Mutations of an antibody Fv designed against toxin RelE3

The target is the bacterial toxin RelE3: MKVQYRQAFLKDLKQLKSSTSYQRIYEVVFITLEAINTLEEIPNIKAMRGYTSRYRIRIGDYRIGIEVNGDIIEVMRVLHRREFYRYFP

The starting Fv, with heavy (HC) and light (LC) chains each numbered sequentially, is: VH: EVQLVQSGAEVKKPGSSVKVSCKASGGSIEFDIVSWVRQAPGQGLEWMGAIFVLLGRTNYAQKFQGRVTITADESTSTAYMELSSLRSEDTAVYYCARYNVVTNDGTYWGQGTLVTVSS VL: NFMLTQPHSVSESPGKTVTISCTRSSGSITSGPVQWYQQRPGSAPTTVIYENSKRPSGVPDRFSGSIDSSSNSASLTISGLKTEDEADYYCQSSEGIFSPLIFGGGTKLTVL

In silico complex, binder last:
Amino acid sequence: MKVQYRQAFLKDLKQLKSSTSYQRIYEVVFITLEAINTLEEIPNIKAMRGYTSRYRIRIGDYRIGIEVNGDIIEVMRVLHRREFYRYFP
Amino acid sequence: EVQLVQSGAEVKKPGSSVKVSCKASGGSIEFDIVSWVRQAPGQGLEWMGAIFVLLGRTNYAQKFQGRVTITADESTSTAYMELSSLRSEDTAVYYCARYNVVTNDGTYWGQGTLVTVSS
Amino acid sequence: NFMLTQPHSVSESPGKTVTISCTRSSGSITSGPVQWYQQRPGSAPTTVIYENSKRPSGVPDRFSGSIDSSSNSASLTISGLKTEDEADYYCQSSEGIFSPLIFGGGTKLTVL
Repeated sequence: MKVQYRQAFLKDLKQLKSSTSYQRIYEVVFITLEAINTLEEIPNIKAMRGYTSRYRIRIGDYRIGIEVNGDIIEVMRVLHRREFYRYFP
Repeated sequence: EVQLVQSGAEVKKPGSSVKVSCKASGGSIEFDIVSWVRQAPGQGLEWMGAIFVLLGRTNYAQKFQGRVTITADESTSTAYMELSSLRSEDTAVYYCARYNVVTNDGTYWGQGTLVTVSS
Repeated sequence: NFMLTQPHSVSESPGKTVTISCTRSSGSITSGPVQWYQQRPGSAPTTVIYENSKRPSGVPDRFSGSIDSSSNSASLTISGLKTEDEADYYCQSSEGIFSPLIFGGGTKLTVL
């Protein structure tokens, strides 16, 4: 899958560098997402209610918001579960 | 237009180190991956390593692991490559090359820095 | 990792079309985007194609890039050859955005 990164996501990621989940989040967005052929290969992924192309991926207390169009994945946000659903979808 | 301007040519003795700089003159390198690529006389392009500036993460080619250090100073929009324990076969032109992960508009190259290693 | 193989040299006359191949040794050519760089004698490389077929601003449309998954290769095609196109050309790919950059060996283009 081809992966694109929004500026908002990159700034979110920088702010959580001290988190114990940082390395796992990094591996998913920069390694795993590029290597997969289908979304079903991603553990803990769910479609966002009311959206045909938006999903969230759960990693510990964090949620990664993505949009998928064809073979392109856009990584949009990564936020703590307490804040994520205020800003994503 | 962002331009990459590298530090000037250097002549070094075997066993010494060199540090090459690469400054972006028209913008931030915050969202860049900055690679260092060298070219020995009459040879092709050889990747040495890279830094993802925002995250401060580095990735080094195994051939250079332990001898190369790549750093960045975001406040000055400058990346650095330091190569230690120099040998004559390290004589090459050293390039920085940048790729912005947000704009995805291809790779931009610095002008190159000749490093000559001789006794 | 994989290797990218290019012909050592190609030549063609002004006004003609040349194609430079770039064959991937293992894994699929479609697994990572292919870039093409032009390097004139004594100069730094410049990007002429990125993401398989895209041209940076200022690169003429007579430069085109393509992928052929059946031969596991990429191609740079230069039509309407000019003497200024005489240069070394390198293909490059990688397994991911922050993975090692893999370069082909380079192709010397001579415009006779």

All structures and outcomes here are computational predictions, and none has been measured in an experiment.

Step 1 makes HC L54D, replacing a CDR-H2 leucine that rests against the target's helical residues L10 and K14. Predicted affinity decreases sharply. The variant cannot be placed reliably on the target, probably because a carboxylate is costly to bury against nonpolar side-chain atoms.

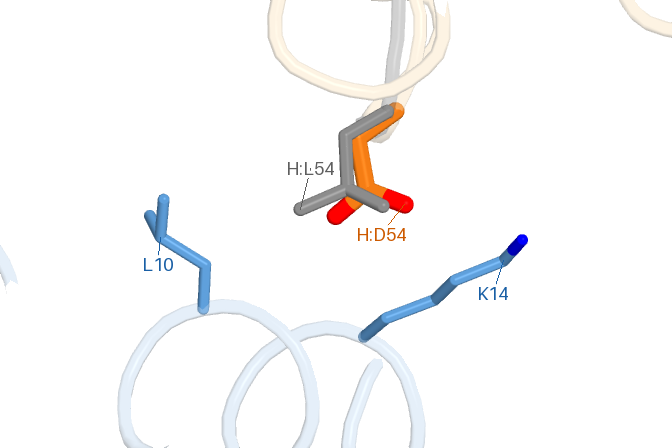
HC L54D overlaid on the earlier pose, with the old side chain gray, the new one orange and target L10 and K14 blue. Only one of the repeated predictions is pictured each time, with dashes for its possible hydrogen bonds; some don't hold up in repeat predictions, and the text doesn't count them.

Step 2 replaces the same leucine with a neutral amide, HC L54Q. Predicted affinity decreases. Glutamine still lies against target L10 and K14 and hydrogen bonds to the L10 backbone, while HC F31 loses target K11. The bond apparently does not repay the loss of hydrophobic surface.

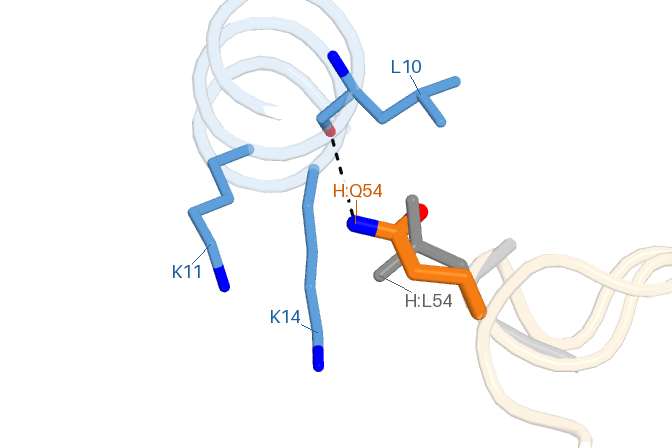
HC L54Q beside target L10, K11 and K14.

Step 3 combines HC E30K/F31S with LC I97V. In CDR-H1, HC E30 grazes target K14 and HC F31 covers Q7, L10 and K11; in CDR-L3, LC I97 contacts target Y5 and hydrogen bonds through its backbone to E34. There is a large decrease in predicted affinity, and no dependable binding mode emerges. Two hydrophobic contact residues shrink at once, a plausible cause, although no mutation is isolated.

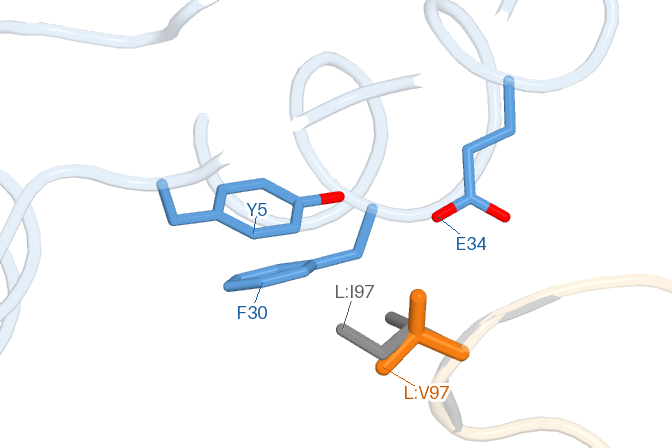
LC I97V overlaid on the earlier pose, near target Y5, F30 and E34.

Step 4 is HC L54Y/V101E/V102W. Besides the leucine on target L10 and K14, it changes two CDR-H3 valines, the first skimming target Y5 and L10 and the second contacting Q7. Predicted affinity decreases steeply. The complex is too uncertain to interpret, but added bulk and a charge near nonpolar surface could both contribute.

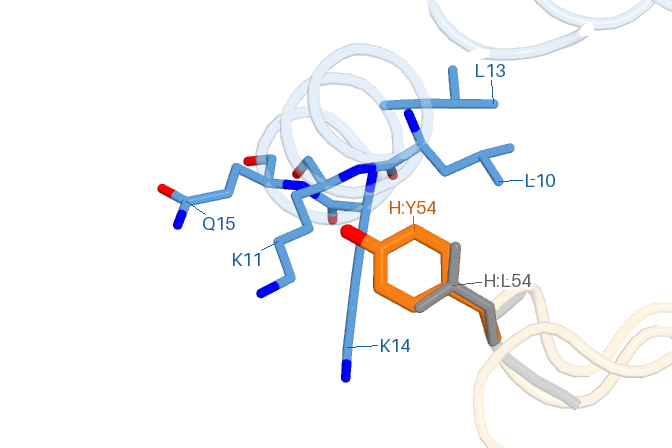
HC L54Y overlaid on the earlier pose, among target L10, K11, L13, K14 and Q15.

Step 5, LC I97R, replaces the isoleucine next to target Y5 and E34. Predicted affinity increases, and this variant becomes the running best. Arginine keeps the Y5 contact, forms a salt bridge with E34 and hydrogen bonds to the target's V3 backbone, while HC L55 picks up target K14. Arginine's long stem probably preserves packing as its charged tip reaches polar partners.

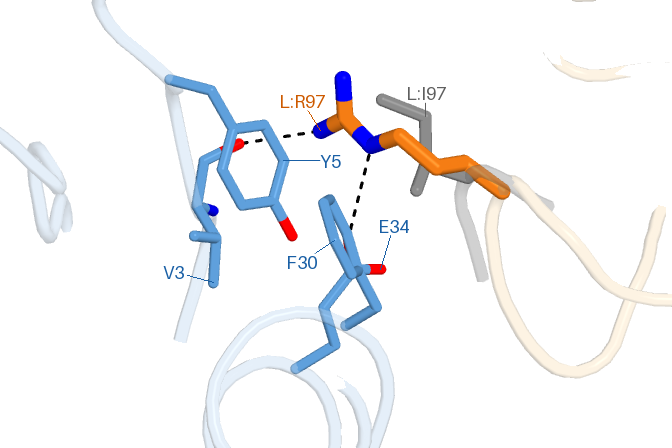
LC I97R with target V3, Y5, F30 and E34.

Step 6 makes HC L55N in CDR-H2, where leucine sits among target L13, K14 and Y26 and its backbone hydrogen bonds to K17. Predicted affinity decreases greatly. No reliable complex is obtained, suggesting that a polar amide cannot stand in for leucine here despite its similar size.

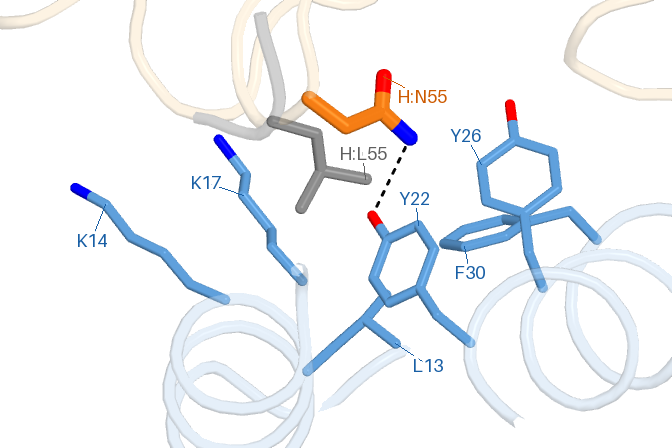
HC L55N with target L13, K14, K17 and Y26.

Step 7, HC F31H, changes the ring covering target Q7, L10 and K11. The result is a sharp decrease in predicted affinity. Histidine keeps Q7 and L10 but loses K11, and target K14 trades its contact with HC L55 for a salt bridge to HC E30. The smaller, more polar ring probably covers this helix less well.

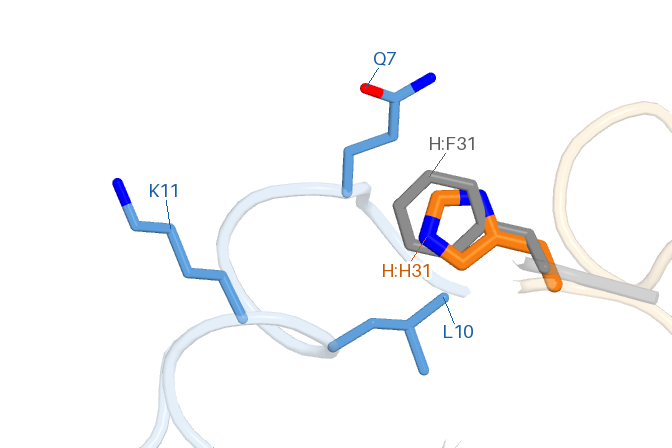
HC F31H against target Q7, L10 and K11.

Step 8 tests HC L54Y alone, at the leucine touching target L10 and K14. Predicted affinity decreases strongly. Tyrosine retains both contacts and adds K11, but HC L55 loses target L13 and HC R57 loses its hydrogen bond to target Y26. The larger ring seems to fit at its neighbors' expense.

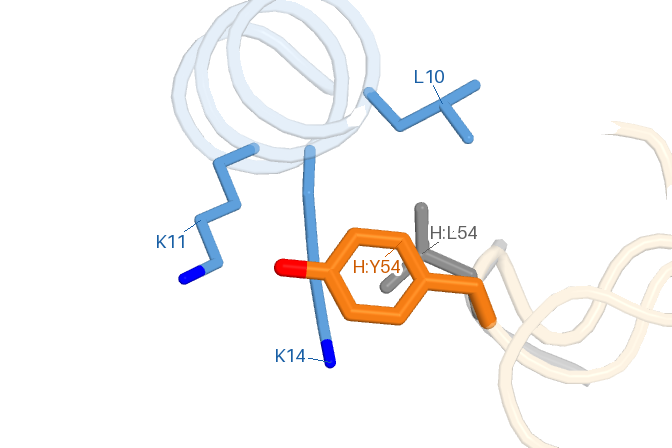
HC L54Y against target L10, K11 and K14.

Step 9, HC N104Q, lengthens a CDR-H3 residue that only brushes target Q4. Predicted affinity increases, and the mutation joins LC I97R in the running best. Glutamine hydrogen bonds to the backbone of target V3, so the extra methylene likely brings the amide within reach of this strand.

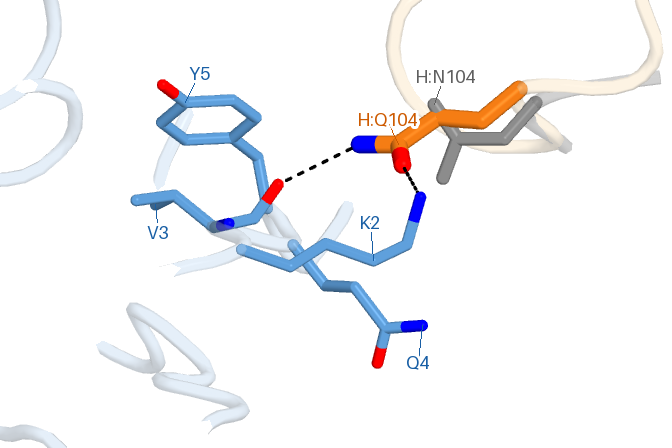
HC N104Q alongside target K2, V3, Q4 and Y5.

Step 10 makes LC L101M at a CDR-L3 position with no persistent target contact. Predicted affinity is essentially unchanged, and the mutation is not kept. Methionine does not engage the target either, consistent with a conservative exchange outside the contact surface.

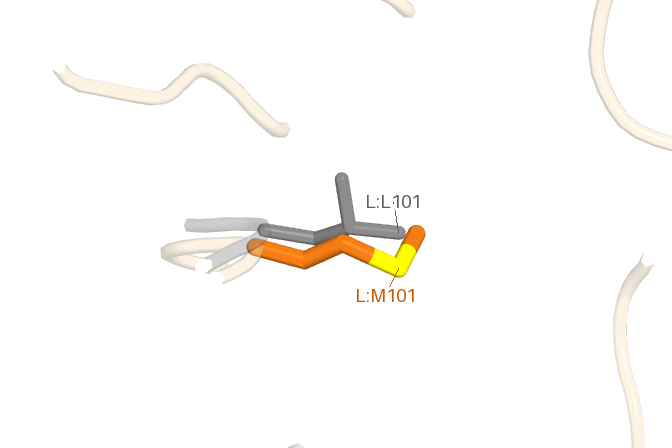
LC L101M, with no target residue near enough to be drawn.

Step 11 is HC L54W/R57S/Q104H. The leucine contacts target L10 and K14, the CDR-H2 arginine hydrogen bonds to target Q23 and lies on Y26, and the glutamine bonds to the target's V3 backbone. A large decrease in predicted affinity follows. Tryptophan touches L10 and target F30, which HC F52 no longer reaches; serine makes no lasting contact; and histidine merely rests on target Q4. The lost hydrogen bonds and altered packing may all matter.

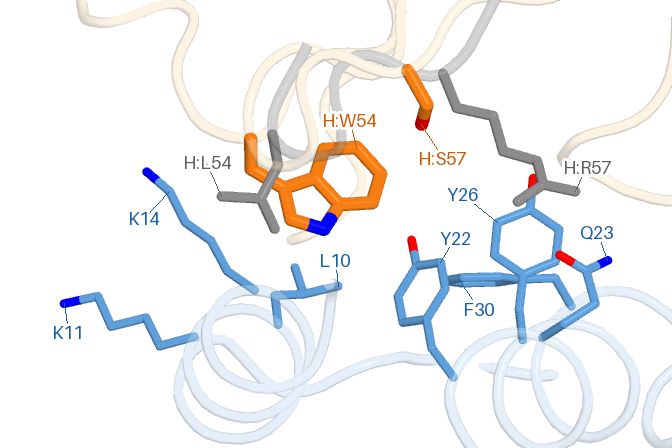
HC L54W/R57S with target L10, K14, Q23, Y26 and F30.

Step 12, HC L54W/L55V/R57K, changes the CDR-H2 residues that together span target L10, L13, K14, K17, Q23 and Y26. Predicted affinity again decreases sharply. Tryptophan meets L10 and target F30 as HC F52 loses F30. Valine contacts target L13, K17 and Y22 without the backbone hydrogen bond, and lysine keeps Y26 but not Q23. The loop's fit appears disturbed, though no single mutation can be blamed.

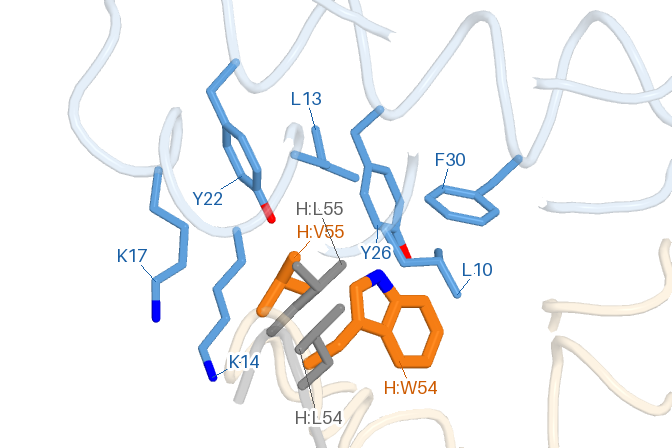
HC L54W/L55V with target L10, L13, K17, Y22, Y26 and F30.

Step 13, HC L55T, replaces the leucine that touches target L13, K14 and Y26 and bonds to K17. Predicted affinity decreases. Threonine retains only Y26, while the backbone bond to K17 passes to HC L54 and HC E30 pairs with K14. A short, partly polar side chain probably leaves the site underfilled.

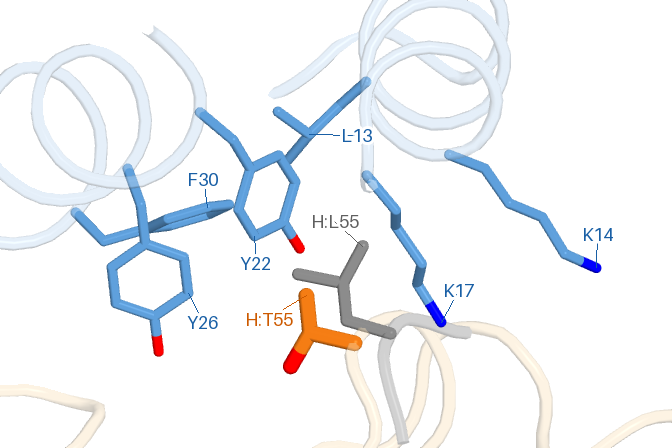
HC L55T among target L13, K14, K17 and Y26.

Step 14 combines HC L54W/R57D with LC R97G. The leucine lies on target L10 and K14, the HC arginine engages target Q23 and Y26, and the LC arginine links target V3 and E34. This set decreases predicted affinity. Tryptophan covers L10, K11 and K14 with added hydrogen bonds, and aspartate forms a salt bridge with target K17 and a hydrogen bond with Y22. Glycine, however, hardly reaches the target, HC L55 loses Y26, and LC F98 loses target F30. These losses may outweigh the gains.

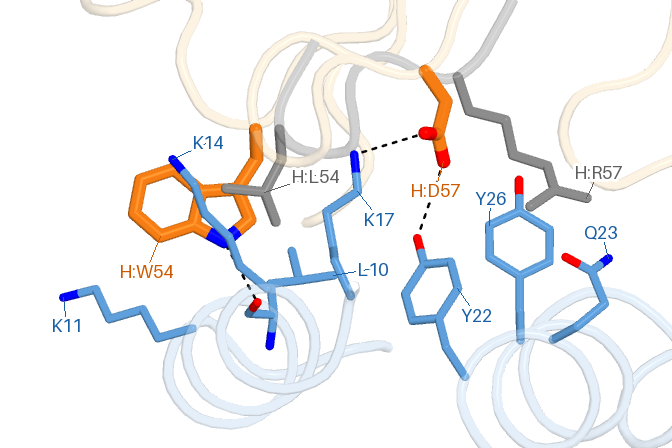
HC L54W/R57D with target L10, K11, K14, K17, Y22, Q23 and Y26.

Step 15 combines HC L54I/G56D with LC R97I. It alters the leucine on target L10 and K14, a CDR-H2 glycine with no stable contact, and the arginine bonded to target V3 and E34. Predicted affinity increases, and all three mutations enter the running best, returning LC 97 to its starting residue. HC I54 adds target K11, HC D56 just reaches target K17, and LC I97 lies on target Y5 and F30. HC L55 exchanges K14 for F30, HC V101 settles on Y5, and LC F98 leaves F30. Better hydrophobic packing, perhaps helped by an acid near K17, is a plausible explanation, but the contributions cannot be separated.

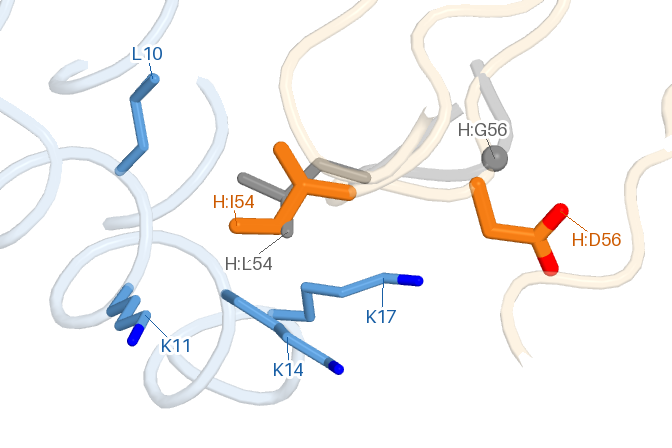
HC L54I/G56D beside target L10, K11, K14 and K17.

Step 16, HC L55I, replaces the leucine now contacting target L13, Y26 and F30 and bonding to K17. Predicted affinity stays about level, and the running best keeps leucine. Isoleucine holds L13 and Y26 but loses the other interactions, suggesting that hydrophobic contact with this pair matters most.

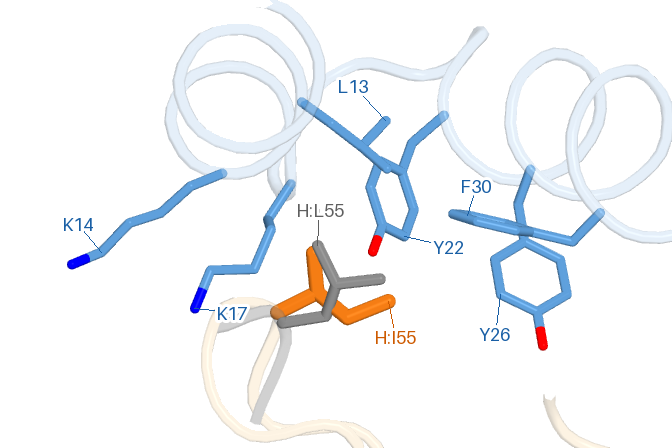
HC L55I among target L13, K17, Y26 and F30.

Step 17 combines HC F31D/L55F with LC E51T. The phenylalanine covers target Q7, L10 and K11, the leucine contacts target L13, Y26 and F30, and the CDR-L2 glutamate forms a salt bridge with target K2. There is no appreciable change in predicted affinity, so the running best stands. HC D31 touches Q7 and L10 and hydrogen bonds to Q7, HC F55 extends its packing to L10 and K14, and HC E30 and HC E74 both pair with target K14. The K2 salt bridge disappears, as does the close approach of the like-charged LC K54 to K2. Gains and losses may cancel, which could explain why removing HC F31 is tolerated here but not in step 7.

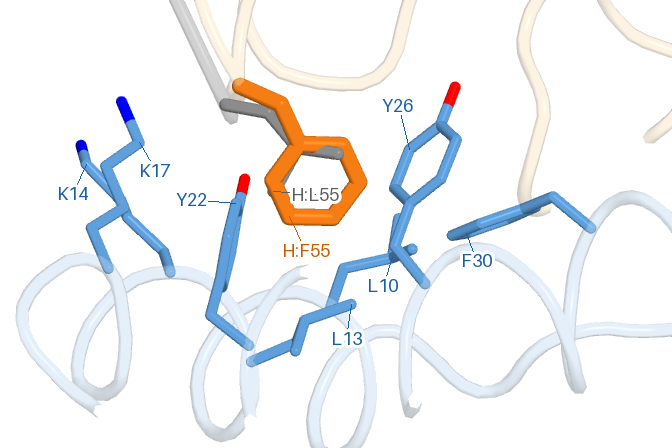
HC L55F with target L10, L13, K14, K17, Y26 and F30.

The best design overall comes from step 15 and differs from the start by HC L54I/G56D/N104Q. Its predicted affinity is much higher than the starting design's, and its interface is modelled with confidence.

Its sequence is: VH: EVQLVQSGAEVKKPGSSVKVSCKASGGSIEFDIVSWVRQAPGQGLEWMGAIFVILDRTNYAQKFQGRVTITADESTSTAYMELSSLRSEDTAVYYCARYNVVTQDGTYWGQGTLVTVSS VL: NFMLTQPHSVSESPGKTVTISCTRSSGSITSGPVQWYQQRPGSAPTTVIYENSKRPSGVPDRFSGSIDSSSNSASLTISGLKTEDEADYYCQSSEGIFSPLIFGGGTKLTVL

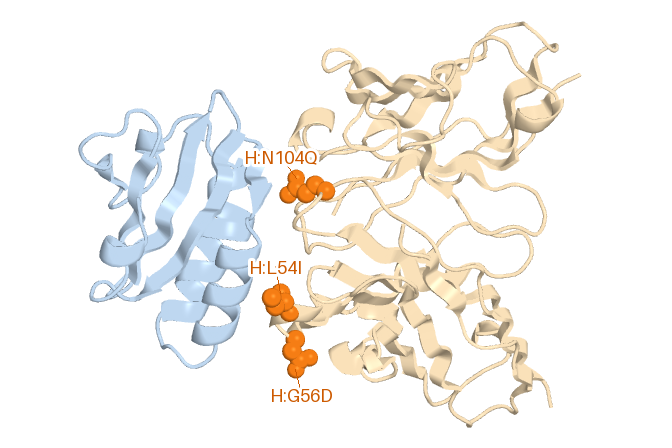
The final complex, with the target pale blue, the binder pale orange and the HC L54I/G56D/N104Q side chains as orange spheres.

The predictions favor a hydrophobic CDR-H2 against the target's helical surface of L10, L13, K14, Y26 and F30: HC F52, leucine or isoleucine at HC 54, and either of those at HC 55, where phenylalanine is also tolerated in one combination. HC F31 covers target Q7, L10 and K11, supported by HC V101 on target Y5 and L10 and HC V102 on Q7. Long polar side chains suit the surrounding sites, with HC Q104 reaching the target's V3 backbone and HC R57 engaging target Q23 and Y26. At LC 97, arginine paired with target E34 is favored as a single mutation, although the best design has isoleucine on target Y5 and F30. The predictions argue against polar, charged or bulky aromatic residues at HC 54, small polar residues at HC 55, and giving up HC F31 without compensation elsewhere.